User: An isoleucine on a loop of the Burkholderia cepacia complex metal-dependent phosphohydrolase offers a binder both a greasy side chain and a backbone to hydrogen-bond with. How does this 82-residue minibinder meet that site?

Target: MPRTDIVIASGHYFDFLNPGASEIFVEDIAQSLSLICRFGGHTRDRRMYSVAQHSVLASYLVPPMYAVDALMHDAAEAVLGDMVKPLKNLLADYRALEFTVEQALFTRFDVRFPLPDCVKHVDRVLLSTEQRDIAARHHGEWESTREVEPLPDRIIPVSSDDAYEMFMARYEELRPDDRSRRRATPSLRVEAA

Starting binder: MSEEELKETWKELKKELREKLKNKKFPDKKLRKKIFDYLKEKYKGASPLQIAMGVALFKIRGILDEEGFKELMEKVKELMKQ

This is the structural model for those sequences.
Amino acid sequence: MPRTDIVIASGHYFDFLNPGASEIFVEDIAQSLSLICRFGGHTRDRRMYSVAQHSVLASYLVPPMYAVDALMHDAAEAVLGDMVKPLKNLLADYRALEFTVEQALFTRFDVRFPLPDCVKHVDRVLLSTEQRDIAARHHGEWESTREVEPLPDRIIPVSSDDAYEMFMARYEELRPDDRSRRRATPSLRVEAA
Amino acid sequence: MSEEELKETWKELKKELREKLKNKKFPDKKLRKKIFDYLKEKYKGASPLQIAMGVALFKIRGILDEEGFKELMEKVKELMKQ
Repeated sequence: MPRTDIVIASGHYFDFLNPGASEIFVEDIAQSLSLICRFGGHTRDRRMYSVAQHSVLASYLVPPMYAVDALMHDAAEAVLGDMVKPLKNLLADYRALEFTVEQALFTRFDVRFPLPDCVKHVDRVLLSTEQRDIAARHHGEWESTREVEPLPDRIIPVSSDDAYEMFMARYEELRPDDRSRRRATPSLRVEAA
Repeated sequence: MSEEELKETWKELKKELREKLKNKKFPDKKLRKKIFDYLKEKYKGASPLQIAMGVALFKIRGILDEEGFKELMEKVKELMKQ
């Protein structure tokens, strides 16, 4: 039988056939999401724009009671990767597995499932904004068929390191002292000269 | 403000923050304003939410205490009302 697990940042194994039994912490999610570039890496000017930054922005745009749901809405991408939607739509088995992994992670992190409508809406608003500011430029642009209006203000990508720390900072703000889902206390540092 | 001016502002701010850390102190009200003004300029034209992200980063890195964090987050809320 082929291997059905991967090693994650903490050194534990995440098993795609037993996601609920797999040990995974917020730090594993934050590390992976901060290193995954949205749009399959097809961004303007070779800018890194992480799923982690997207997730942090989403958490600020929903009502506070849904902020954790928004922060964690793409948690499954931490083990599955960020597959672009046209490709995902061709792969029914992948989508079935994604659903199972999502359910397990949402249960582990006490995220509402199905995701609240406001989280889904904010995700679409951010997609529209990110397409305007970050994704590769389009000739013959489809903007006239855009489903939702983007935010009025621009999104400015941050580094992977900053995105990781911002994700962790936001999680701690929303769930202070949540040791059951955390591995380590955030470290103290000021950037060296 | 130009990108080069912003980099120089950050150098001066970082120096002041390092001096506070060396003396095991948190920023006073004057230095908090400098942090906030720096973030406003760094994210000029972006959503005030990116300023909030920057404030949170200073908090998790131990540069801001709880009082400073709350003060600067209130300033973000004021910006969002405009």

Model: Binder A46 and Q50 lie against that isoleucine, target I156, while the binder's third helix runs across the neighbouring target helices. All structures and binding outcomes here are predictions, with no affinity measurements behind them. Each mutant is compared with the parent sequence, meaning the best design so far.

User: Would the Q50F, F69W mutant bind less well than the parent sequence?

Model: Yes, it is predicted to bind less well. In the parent, binder Q50 hydrogen-bonds to the backbone of target I156, and binder F69, on helix 4, rests on target E173. The mutant has no reliable placement, and the two mutations' effects can't be separated.

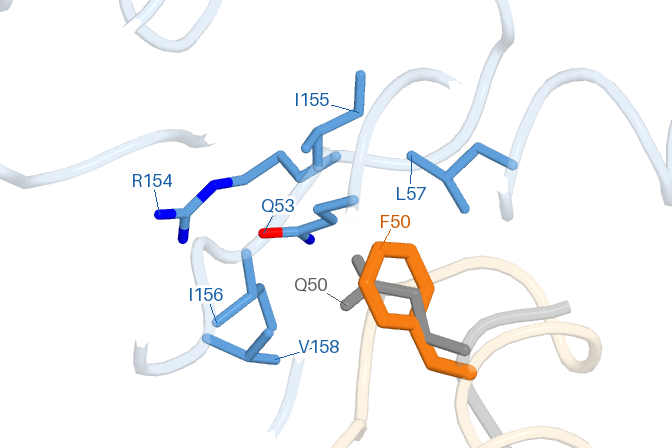
Q50F near target L57, I155 and I156, with the old side chain gray, the new one orange and target residues blue. These views use one predicted model apiece and draw its polar contacts as dashes; the text follows the consensus of the predictions, so the two can differ.

User: Would S47Y hurt the binder's grip?

Model: Yes, it is expected to weaken binding. This loop serine only grazes target D153 and R154. With tyrosine, no convincing complex emerges, perhaps because the ring needs more room.

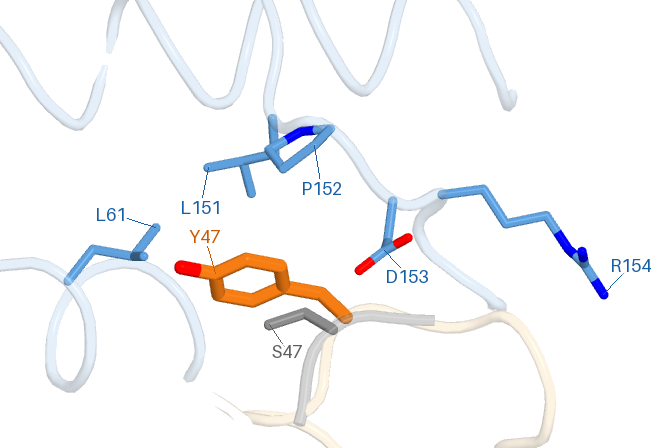
S47Y beside target P152, D153 and R154.

User: Does A46M improve binding, or is it a liability?

Model: It's a predicted liability. The binder's loop alanine sits against target I156, and methionine leaves the docking uncertain. A long side chain may not fit where a methyl does.

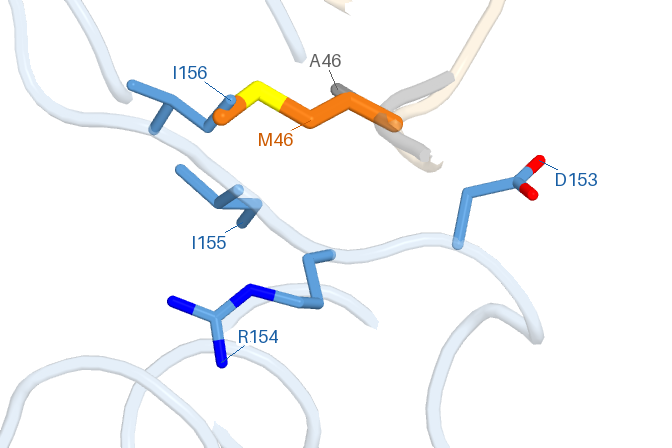
A46M, overlaid on the parent's pose, near target R154 and I156.

User: How does A46R with S47H look for binding?

Model: Poor; modelled binding deteriorates. Two small loop residues facing target D153, R154 and I156 become bulky, and no clear binding mode remains. Crowding is plausible, from either or both.

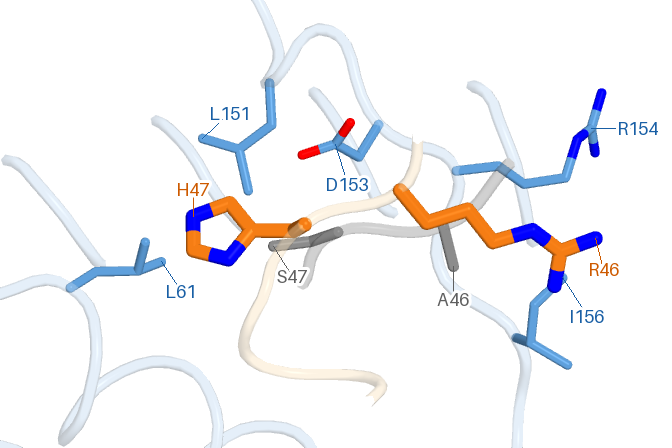
A46R and S47H near target D153, R154 and I156.

User: Would A46E bind less well than the parent sequence?

Model: Yes, less well, by prediction. A carboxylate replaces the methyl touching target I156, and the binder can't be placed with confidence. Since uncharged methionine also loses, size may matter more than charge.

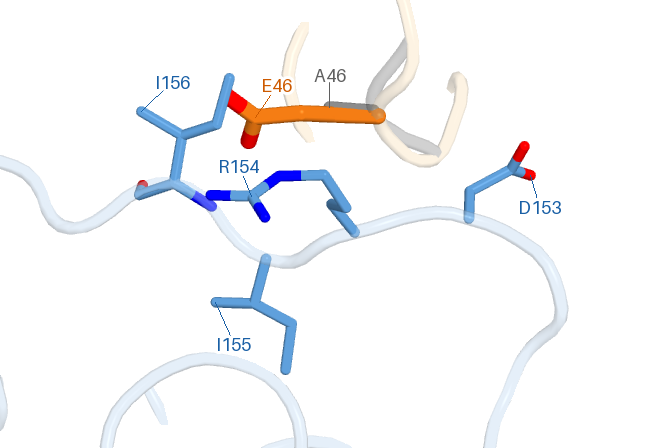
A46E, overlaid on the parent's pose, near target D153 and I156.

User: Would R18Q hurt the grip?

Model: No, predicted binding holds steady. On binder helix 1, arginine leans on target V190 and A192, while glutamine makes no lasting contact. That interaction seems dispensable, and the parent stays.

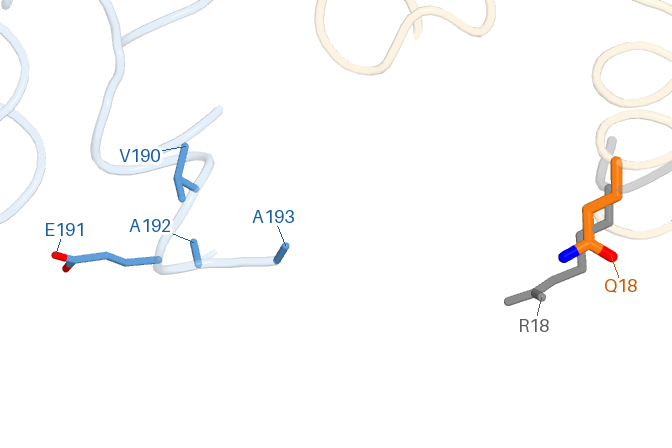
R18Q with target V190, E191 and A192.

User: Does Q50I improve binding, or is it a liability?

Model: It's a computed liability. Isoleucine's side chain cannot reproduce glutamine's hydrogen bond from helix 3 to the backbone of target I156. That loss may be the cause, though the mutant's position is too uncertain to tell.

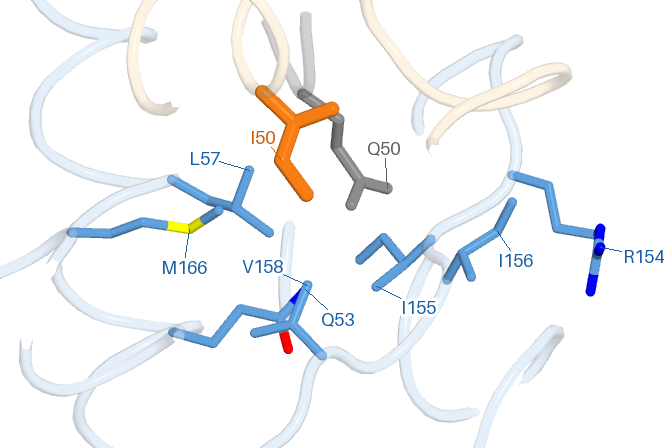
Q50I near target L57, I155 and I156.

User: How does A46S with Q50H look?

Model: Poor; binding is expected to fall. Both mutations alter residues touching target I156, and no trustworthy complex results. Serine adds polarity beside a hydrocarbon, and histidine may miss glutamine's hydrogen-bond geometry, so either could be responsible.

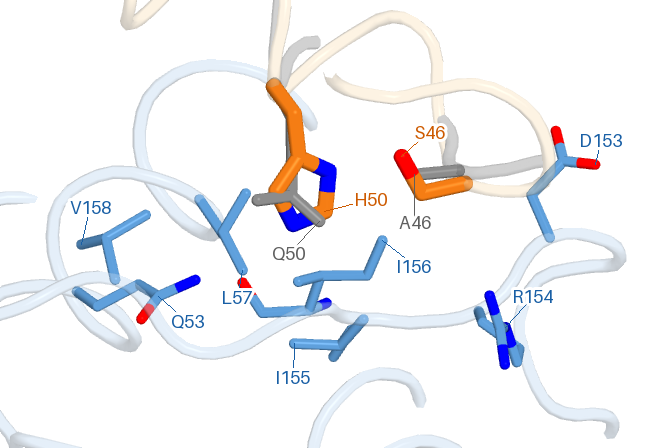
A46S and Q50H near target R154, I155 and I156.

User: Would the R18K, A46L mutant bind less well?

Model: Yes, its modelled binding is weaker, with no dependable pose. Because binder position 18 tolerates losing its contacts with target V190 and A192, leucine crowding target I156 is the likelier cause, though this mutant doesn't isolate it.

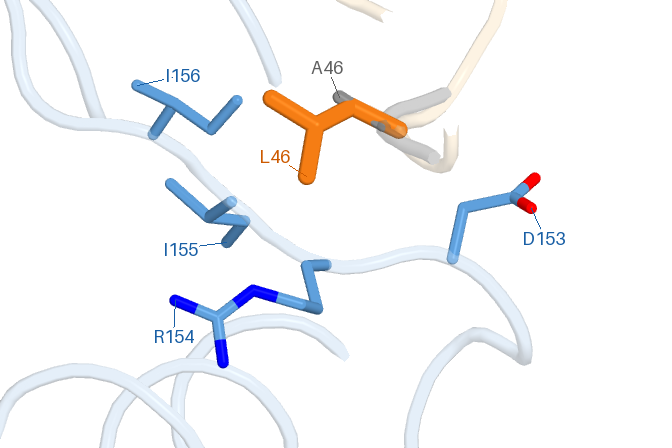
A46L, overlaid on the parent's pose, near target I155 and I156.

User: Would A46K hurt the grip?

Model: Yes, it is predicted to weaken binding. A long, charged lysine replaces the alanine against target I156, leaving the complex ill-defined. Positive, negative and neutral replacements all lose here, which suggests limited space.

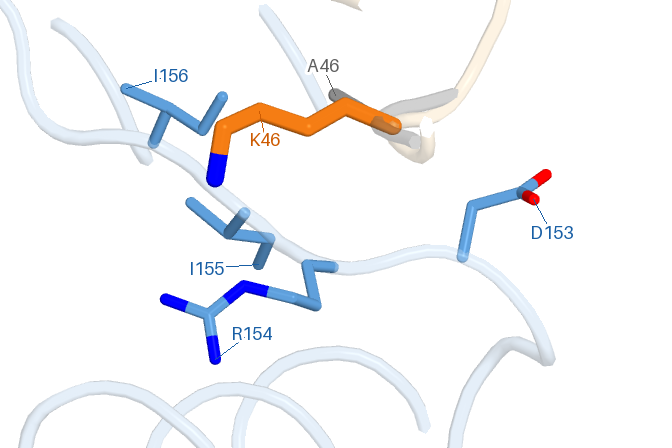
A46K, overlaid on the parent's pose, near target D153, R154 and I156.

User: Does I60Y improve binding, or is it a liability?

Model: It greatly improves predicted binding. On binder helix 3, isoleucine touches only target A169. Tyrosine keeps that contact and also reaches target E165, M168 and P186. Its broad ring probably covers nonpolar surface beyond isoleucine's reach, while its hydroxyl suits partly polar surroundings. This mutant becomes the parent sequence.

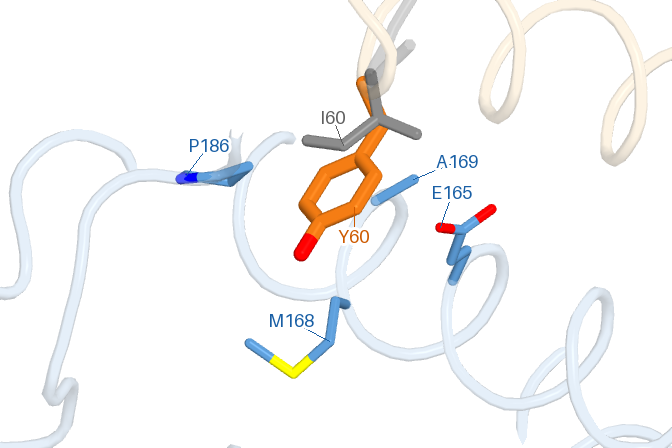
I60Y among target E165, M168, A169 and P186.

User: How does L49I with A56G look for binding?

Model: Promising: computed binding improves. Both positions lie on binder helix 3. Isoleucine rests on the target's own Y60 and L61, just as leucine does. Alanine brushes target Y60 and A169, and glycine only the latter. These contacts don't explain the gain, and neither mutation can take the credit alone. Both join I60Y in the parent sequence.

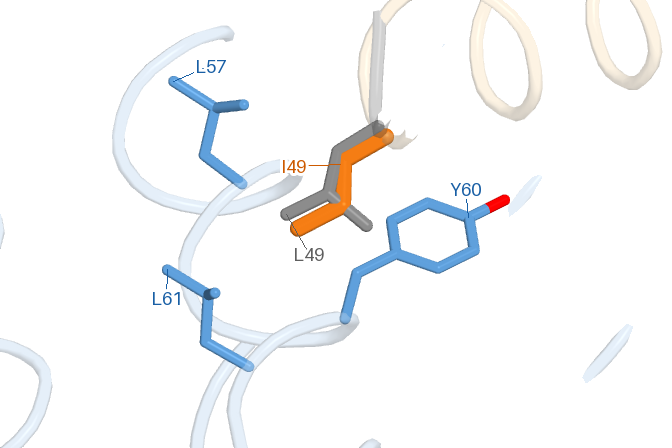
L49I beside target L57, Y60 and L61.

User: On this parent, would R18Q bind less well?

Model: No, it is expected to bind about as well. Arginine now only skims target V190, E191 and A193, and glutamine has no persistent partner. Binder L57 picks up a contact with target D162, without evident net benefit, so the parent keeps R18.

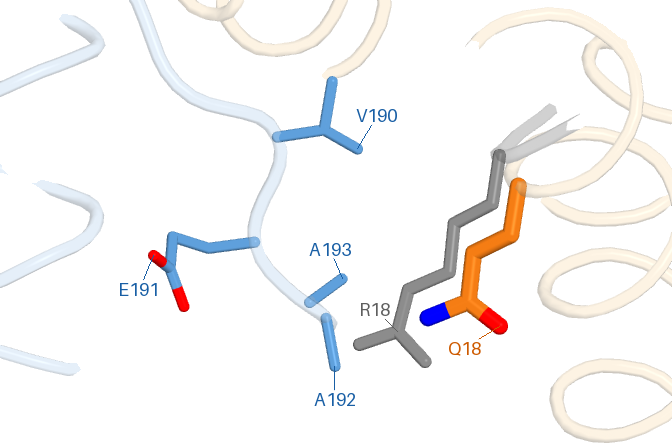
R18Q near target V190, E191 and A193.

User: Would Q50F with G56V hurt the grip?

Model: Yes, modelled binding weakens sharply. Phenylalanine lies against target L57, I155 and I156 but gives up the backbone hydrogen bond. Valine presses on target A169, which glycine hardly meets. Elsewhere, binder Y43, M53 and Y60 lose contact with target V158, L57 and E165, respectively. The added bulk may shift helix 3 out of its seat, but the blame can't be divided between the mutations.

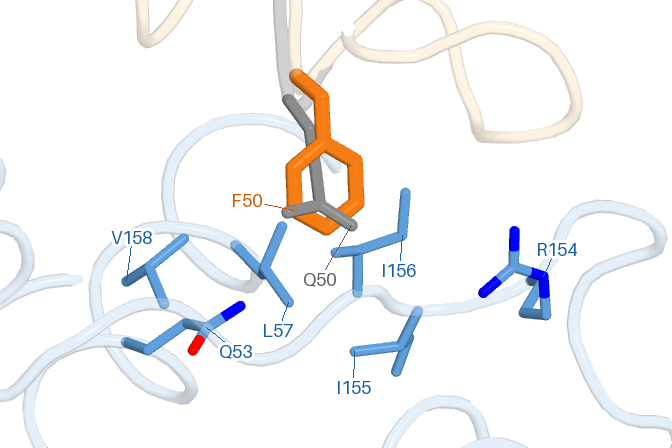
Q50F among target L57, I155, I156 and V158.

User: Does W10R improve binding, or is it a liability?

Model: Neither; it's predicted to be neutral. Neither tryptophan nor arginine at this helix 1 position consistently touches the target, which probably explains the tolerance. Binder L57 again gains a contact with target D162, but the mutation isn't carried forward.

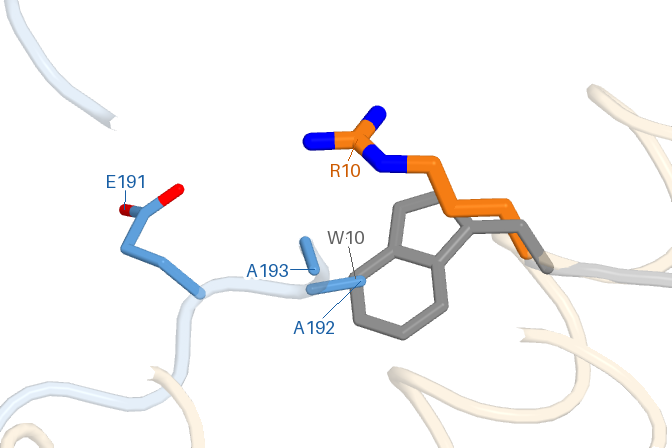
W10R with target E191, A192 and A193.

User: How does the binder mutation Y60V look?

Model: Very poor; computed binding drops steeply. Valine still touches target E165 and A169 but falls short of M168 and P186, and binder M53 loses its contact with target Y60. Both valine and isoleucine do far worse than tyrosine, which suggests that this position needs reach as well as hydrophobicity.

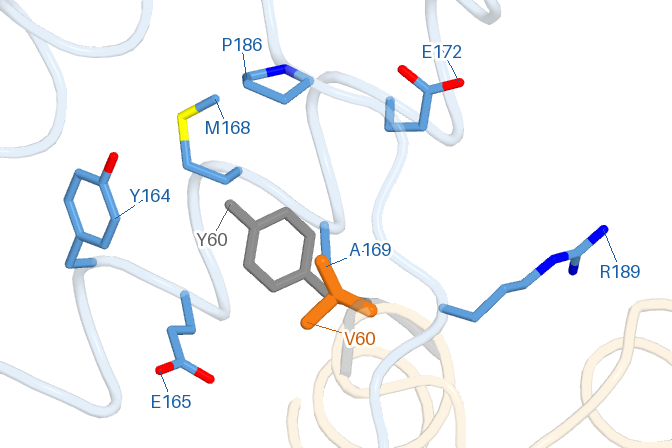
Y60V among target E165, M168, A169 and P186.

User: Which design is best overall?

Model: The mutant carrying L49I, A56G and I60Y, which has a confidently modelled interface and is predicted to bind far better than the starting binder.

Its sequence: MSEEELKETWKELKKELREKLKNKKFPDKKLRKKIFDYLKEKYKGASPIQIAMGVGLFKYRGILDEEGFKELMEKVKELMKQ

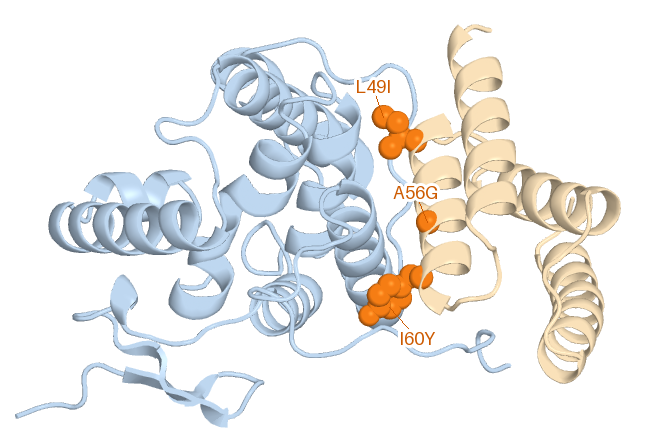
The whole complex, with the target pale blue, the binder pale orange and the changes L49I, A56G and I60Y as orange spheres.

User: What does this target want from a binder?

Model: The predictions favor an interface carried by binder helix 3, with tyrosine at position 60 spanning target E165, M168, A169 and P186. They also favor binder I49, against target Y60 and L61, together with binder G56, though only as a pair. At target I156, they prefer a small alanine at binder position 46 and a hydrogen-bonding glutamine at 50.

Binder M53 covers a hydrophobic patch of target V56, L57, Y60 and M166, and binder R61 forms salt bridges with target D162 and E165, but no mutant tests either. Binder positions 10 and 18 seem to matter little.

On the binder, the predictions argue against long side chains at 46, a bulky ring at 47, hydrophobic replacements at 50, enlarging 50 and 56 together, and short branched residues at 60.